Interviewer: How does a nanobody grip a surface of helices and loops that mixes aromatic rings, charged side chains and exposed backbone? That is the problem posed by this site on a DUF3775 domain-containing protein from Rhodobacterales.

The target sequence is: MLAISSDKIAEVIILARELDRAENELDGFVNQLTGEEQIALVAVFWIGRGSFDASELAEAQQTAAREATTPTASYLKGSPHLADHLESGMEALGLNPTDAEEDLL

The starting nanobody is: QVQLVESGGGLVQAGGSLRLSCAASGFTLIGRVAHWYRQAPGKEREWVAAILVSRGSTHYADSVKGRFTISRDNAKNTVYLQMNSLKPEDTAVYYCNVVPPVGYSQEGYYWGQGTQVTVSS

Predicted starting complex, target first:
Amino acid sequence: MLAISSDKIAEVIILARELDRAENELDGFVNQLTGEEQIALVAVFWIGRGSFDASELAEAQQTAAREATTPTASYLKGSPHLADHLESGMEALGLNPTDAEEDLL
Amino acid sequence: QVQLVESGGGLVQAGGSLRLSCAASGFTLIGRVAHWYRQAPGKEREWVAAILVSRGSTHYADSVKGRFTISRDNAKNTVYLQMNSLKPEDTAVYYCNVVPPVGYSQEGYYWGQGTQVTVSS
Repeated sequence: MLAISSDKIAEVIILARELDRAENELDGFVNQLTGEEQIALVAVFWIGRGSFDASELAEAQQTAAREATTPTASYLKGSPHLADHLESGMEALGLNPTDAEEDLL
Repeated sequence: QVQLVESGGGLVQAGGSLRLSCAASGFTLIGRVAHWYRQAPGKEREWVAAILVSRGSTHYADSVKGRFTISRDNAKNTVYLQMNSLKPEDTAVYYCNVVPPVGYSQEGYYWGQGTQVTVSS
């Protein structure tokens, strides 16, 4: 079970596509997530980036929990193509990023 | 010392094929994820395909599924993009990219200089 909802991942995607205008909002949103939600968010990103297969979600989350050496918001903001990889990760996990994003607009 | 060098770009008619190469030096691709990206003039850089080099697992953008194939040759420390059924909208500079090992660090992102692909109608 993924600890973070599709709506929350979609919020990060929307903020990340406007990062030059929304950096503080992205920081605040990610920092208010629970530790488990932050771990799940990073796992979705890694799956979308190709570092883990979708069937390896549990391993990706365990790795994120173990390897968290900087704040999650700082890590994600510095990661190229964050929004695209989050969308791809959601799709790989059977979630619909387009529907979740449209619900927030 | 660390280098990614793309090659194989060129001019091709619509419906044609090209094979791009990305040769790595100064580090091994094994254990890394390699990507192809592309950027058309006036557009943002767009992800195309990914390969987990050690296992050969592949992923593709919807716009290229069924037409493009990413592969690797570990002995040559090289990743390839076979592009078939090319369309004018595939015209772009194609970049090879390698991502860091898993972990909370952005160090270890490497980019090539790009190779131009032009598809004429």

Designer: It has to cover the nonpolar patches while giving partners to the polar groups it takes away from water. All structures and binding effects here are computed, not measured. Residues are numbered sequentially along each chain, without an antibody numbering scheme.

Interviewer: The starting design is our incumbent, the best so far. What happens when its Tyr104, in CDR3, goes to Thr?

Designer: Predicted affinity decreases sharply. Tyr104 lies against the target's Val42, Trp46, Ala64, Glu67, Ala68, Thr72 and Tyr75. Threonine is probably too short to span that patch, and the candidate has no reliable modelled placement.

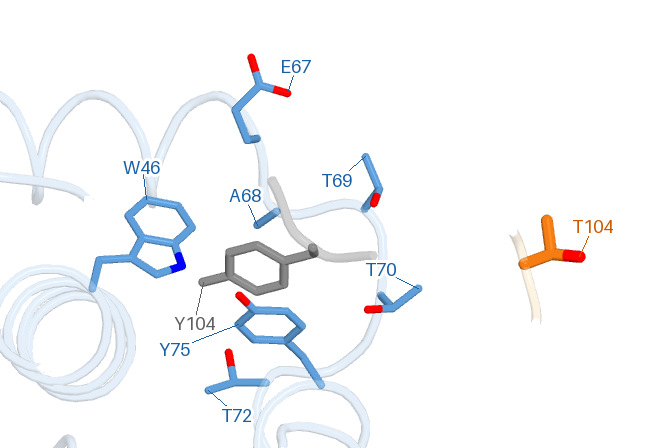
Tyr104 to Thr, overlaid on the incumbent's pose near target Trp46 and Tyr75, with the old side chain gray, the new orange and target residues blue. Each close-up shows one of several predicted models, with close polar atoms joined by dashes; a bond that most other predictions lack is treated as absent in the text.

Interviewer: What about Val99 to Pro together with Tyr109 to His, both in CDR3?

Designer: The modelled interaction gets much weaker. Val99 rests against target Arg49, while Tyr109 hydrogen-bonds to that arginine and touches target Pro80. Proline may distort the loop and histidine may fall short, but the pose is uncertain and neither can be blamed alone.

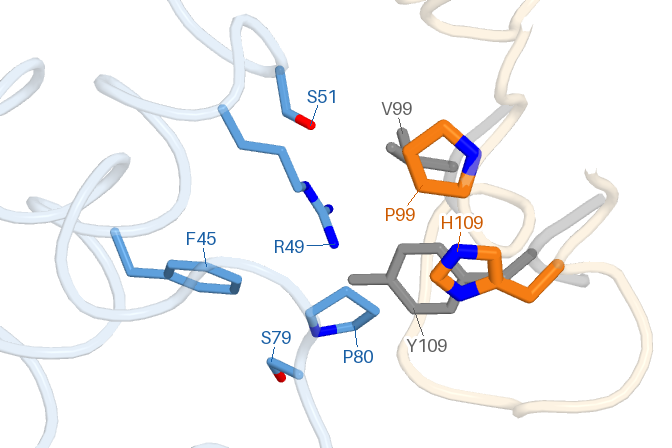
Val99 to Pro and Tyr109 to His, overlaid on the incumbent's pose near target Arg49 and Pro80.

Interviewer: And Val102 to Ser, in the same loop?

Designer: Predicted affinity decreases. Val102 nestles against the target's Trp46, Phe52 and Thr63. Serine's position is unresolved, but a small polar group is presumably a poor cover for those aromatic rings.

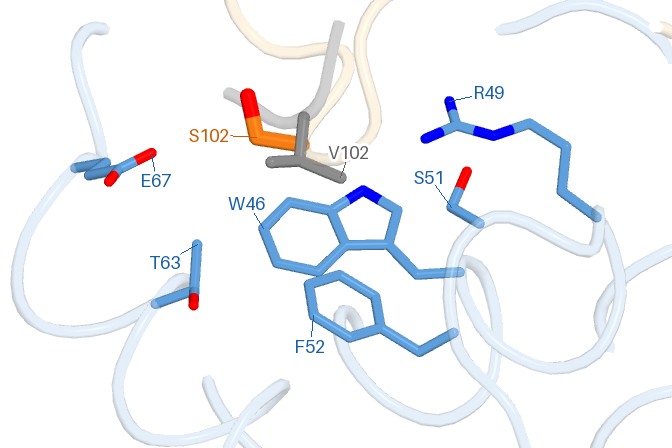
Val102 to Ser, with target Trp46, Phe52 and Thr63.

Interviewer: How does His35 to Leu fare, in CDR1?

Designer: It weakens the modelled interaction. His35 touches target Arg49 and hydrogen-bonds to its backbone. Leucine's side chain cannot make that bond, which may matter in this design, though no dependable pose emerges to confirm it.

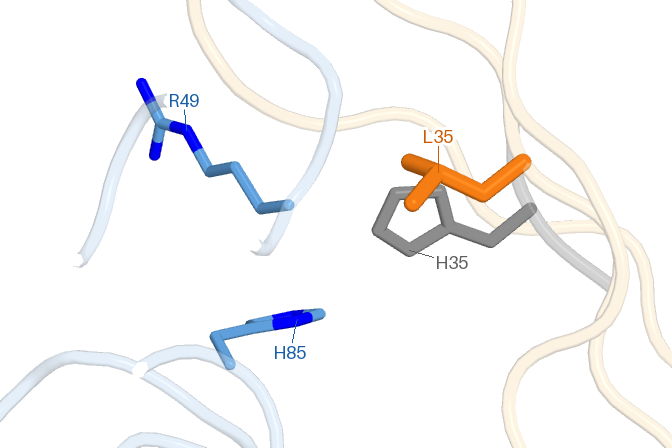
His35 to Leu, with target Arg49 and His85.

Interviewer: In CDR2, what does Leu52 to Ile do?

Designer: Predicted affinity goes down. Leu52 only grazes the target's Gly50 and Ser51, and the candidate's placement is uncertain, so the contacts do not explain the loss.

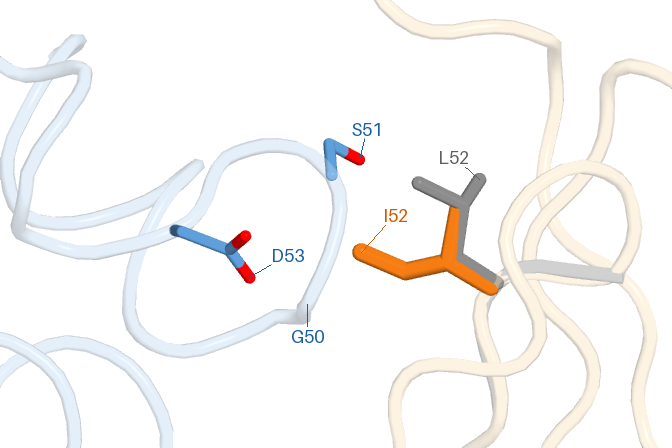
Leu52 to Ile, overlaid on the incumbent's pose near target Gly50 and Ser51.

Interviewer: Back in CDR3, what about Gly103 to Trp?

Designer: The modelled interaction gets weaker. Gly103 hydrogen-bonds through its backbone to target Tyr75. A bulky ring may crowd this stretch or restrict a bend that glycine allows, but the pose is too doubtful to say.

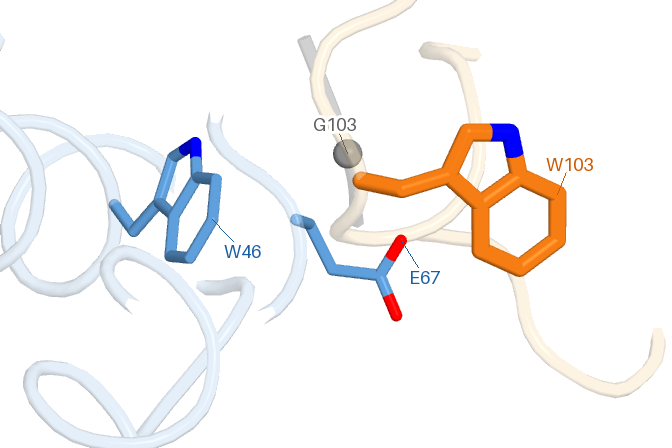
Gly103 to Trp, with target Trp46 and Glu67.

Interviewer: Suppose Arg55, in CDR2, goes to Phe and Val99 to Glu.

Designer: Predicted affinity falls steeply. Phenylalanine cannot keep Arg55's salt bridge to target Glu56, and glutamate puts a charge where valine meets target Arg49. Either could contribute, and the candidate settles into no clear pose.

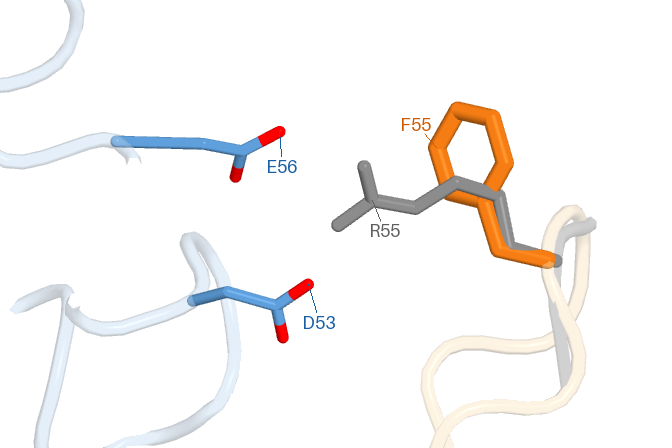
Arg55 to Phe, overlaid on the incumbent's pose near target Asp53 and Glu56.

Interviewer: And Ser54 to Asn, also in CDR2?

Designer: Predicted affinity is essentially unchanged. Neither residue keeps a lasting contact with the target, which probably explains the tolerance, although the binder's Val33 loses touch with target Ser51. The incumbent stays.

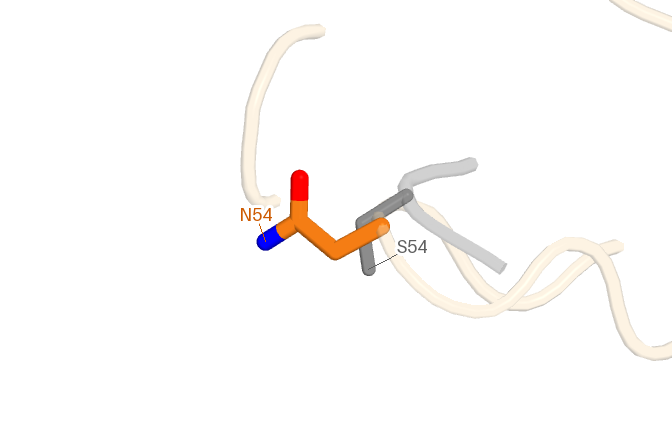
Ser54 to Asn, with no target residue close enough to draw.

Interviewer: What does Tyr104 to Ala give?

Designer: A far weaker modelled interaction, with no trustworthy pose. A methyl group cannot replace the ring's broad contact with the target's Trp46, Tyr75 and their neighbours. As with threonine, lost reach is a likely cause.

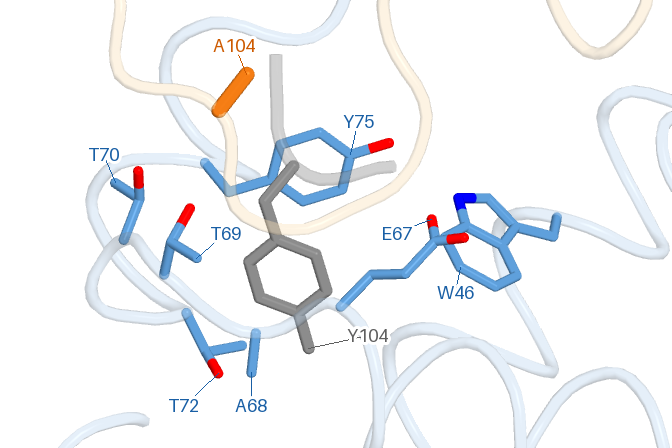
Tyr104 to Ala, with target Trp46, Glu67 and Tyr75.

Interviewer: How about Arg32 to Tyr in CDR1, with Gln106 to Leu in CDR3?

Designer: The modelled interaction holds about level. Position 32 has no stable target contact either way. Leu106 still touches the target's Tyr75 and Gly78 but lacks glutamine's hydrogen bond to the Tyr75 backbone, while the binder's Pro100 gains a backbone bond to target Arg49. These may offset each other. Neither substitution is kept.

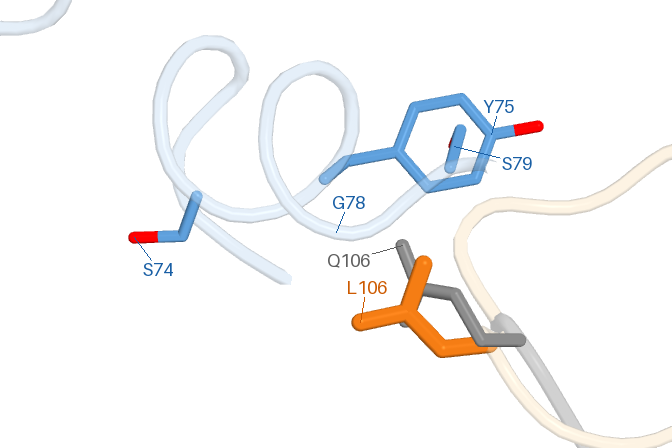
Gln106 to Leu, with target Tyr75 and Gly78.

Interviewer: What about Val99 to Asp on its own?

Designer: Predicted affinity decreases. An acid near target Arg49 sounds attractive, but valine offers nonpolar contact, and a carboxylate is costly to strip of water unless it pairs precisely. That inference fits the glutamate candidate too, though neither has a dependable pose.

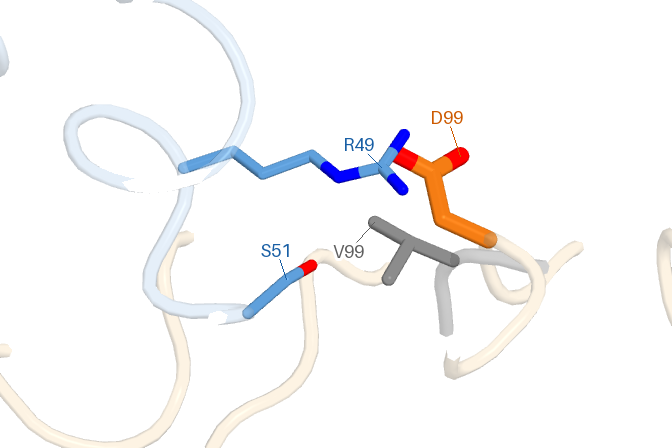
Val99 to Asp, with target Arg49 and Ser51.

Interviewer: Take His59 to Arg in CDR2, together with Tyr104 to Arg.

Designer: Predicted affinity increases, and this becomes the incumbent. His59 only skims target Gly50, whereas Arg59 hydrogen-bonds to the backbone of the target's Ile47 and Gly48. Arg104 gives up tyrosine's contacts with target Val42, Trp46 and Ala64 but stays against Glu67, Ala68 and Tyr75, and it hydrogen-bonds to Thr72 and the backbone of Glu67 and Thr70. The binder's Val33 slips off target Ser51. Arginine's length and hydrogen-bond donors seem to suit exposed backbone carbonyls, but the credit belongs to the pair.

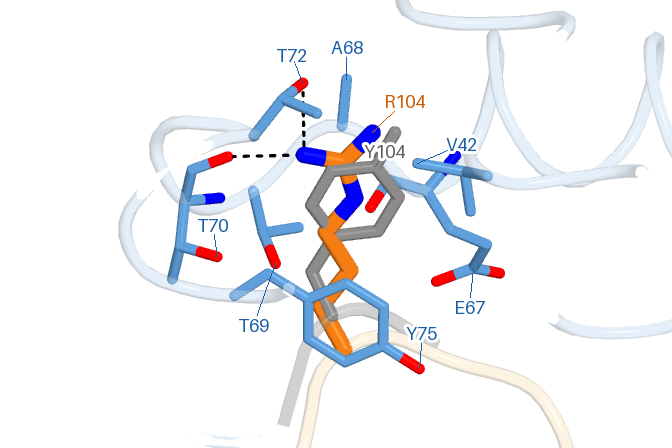
Tyr104 to Arg, with target Glu67, Thr70, Thr72 and Tyr75.

Interviewer: On that background, what does Pro101 to Arg do in CDR3?

Designer: The modelled interaction gets much stronger, so it joins the incumbent. Proline only brushes target Arg49. Arg101 hydrogen-bonds through its backbone to the target's Arg49 and Ser51, also bonds to the Ser51 backbone, and lies along Ser51 and Phe52. Replacing proline frees a backbone NH and adds a long side chain, and both plausibly help.

Elsewhere, the binder's Val33, Arg45 and Trp47 pick up contact with target Ser51, His81 and His85, respectively. Its Arg104 lets go of target Glu67, and its Gln106 loses the bond to target Tyr75.

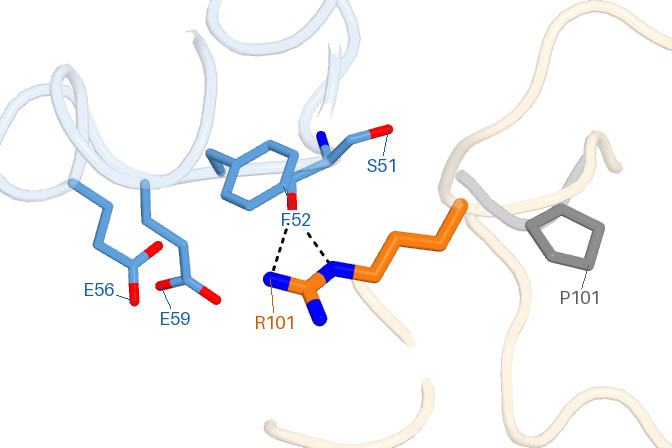
Pro101 to Arg, with target Ser51, Phe52, Glu56 and Glu59.

Interviewer: What if Arg59 returns to His and Arg104 goes to Ser?

Designer: Predicted affinity drops heavily, and the pose becomes unreliable. In the incumbent, Arg59 hydrogen-bonds to the target's Gly48 and Ser88, and Arg104 to its Thr70 and Thr72. The shorter replacements probably cannot reach, though their separate costs are unknown. Both arginines stay.

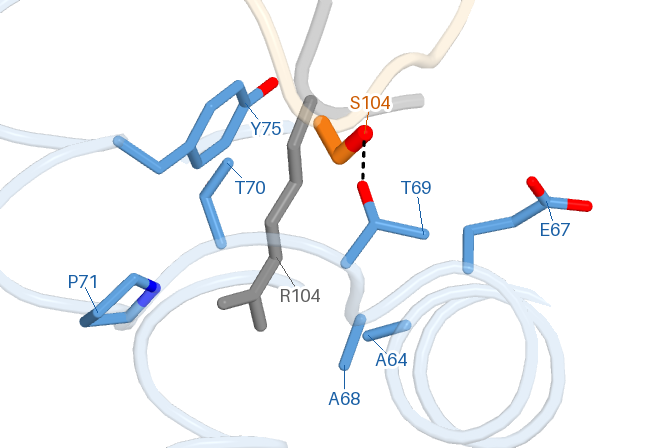
Arg104 to Ser, with target Ala68, Thr70 and Tyr75.

Interviewer: How does His35 to Leu fare in the present incumbent?

Designer: This time predicted affinity increases, and the substitution is kept. Histidine's bond to the target's Arg49 backbone goes, and leucine only lightly meets target Arg49 and His85. The binder's Val33 also loses contact with target Gly50, and Gly103 its bond to target Tyr75, so the contacts do not explain the gain. Perhaps, with Arg101 now holding the same target loop, histidine's bond is dispensable. The same substitution can have opposite effects in different backgrounds.

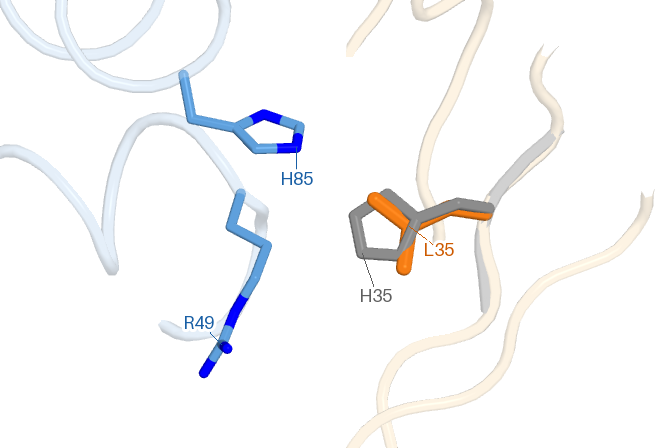
His35 to Leu, with target Arg49 and His85.

Interviewer: And Val33 to Ala, in CDR1?

Designer: The modelled interaction becomes far weaker. Valine sits against target Ser51, whereas alanine meets Gly50. The binder's Leu52 gains contact with target Ser51 and Phe52, and its Arg55 with target Asp53. However, Arg59 loses its hold on target Gly48 and Gly50, and Arg101 its backbone bond to target Arg49. Valine's bulk may keep that loop aligned with both arginines, and it stays.

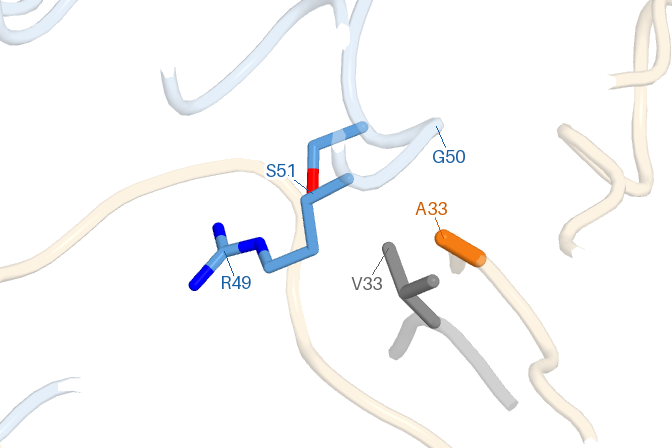
Val33 to Ala, with target Arg49, Gly50 and Ser51.

Interviewer: Which design comes out best overall?

Designer: The one carrying His35 to Leu, His59 to Arg, Pro101 to Arg and Tyr104 to Arg. Its predicted affinity is far above the start's, and its interface is modelled with confidence.

Its sequence is: QVQLVESGGGLVQAGGSLRLSCAASGFTLIGRVALWYRQAPGKEREWVAAILVSRGSTRYADSVKGRFTISRDNAKNTVYLQMNSLKPEDTAVYYCNVVPRVGRSQEGYYWGQGTQVTVSS

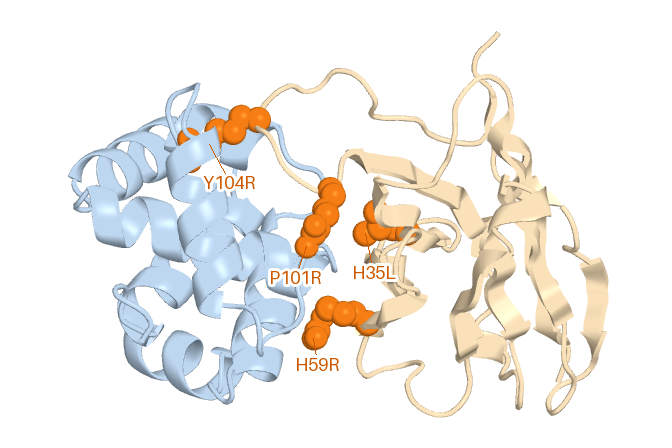
The whole final complex, with the target pale blue, the binder pale orange and side chains that differ from the start as orange spheres.

Interviewer: So what does this target want from a binder?

Designer: The predictions favor long hydrogen-bond donors that reach its backbone: Arg59 at target Gly48 and Ser88, Arg101 at target Ser51, and Arg104 at target Glu67 and Thr70. Only Arg101's benefit is isolated. They also favor compact nonpolar side chains, with Val33 against target Ser51, Val99 against target Arg49, and Val102 against target Trp46 and Phe52. Leucine is preferred at binder position 35 only with the new arginines present.

Around this core, the binder's Arg55 pairs with target Glu56, and its framework Tyr37, Arg45 and Trp47 cover target His81 and His85. Its Asp62 lies near target Glu91, a possible repulsion that remains untested.

In the binder, the predictions argue against short side chains at 104, an acid at 99, serine at 102, tryptophan at 103, isoleucine at 52 and trimming Val33 to alanine.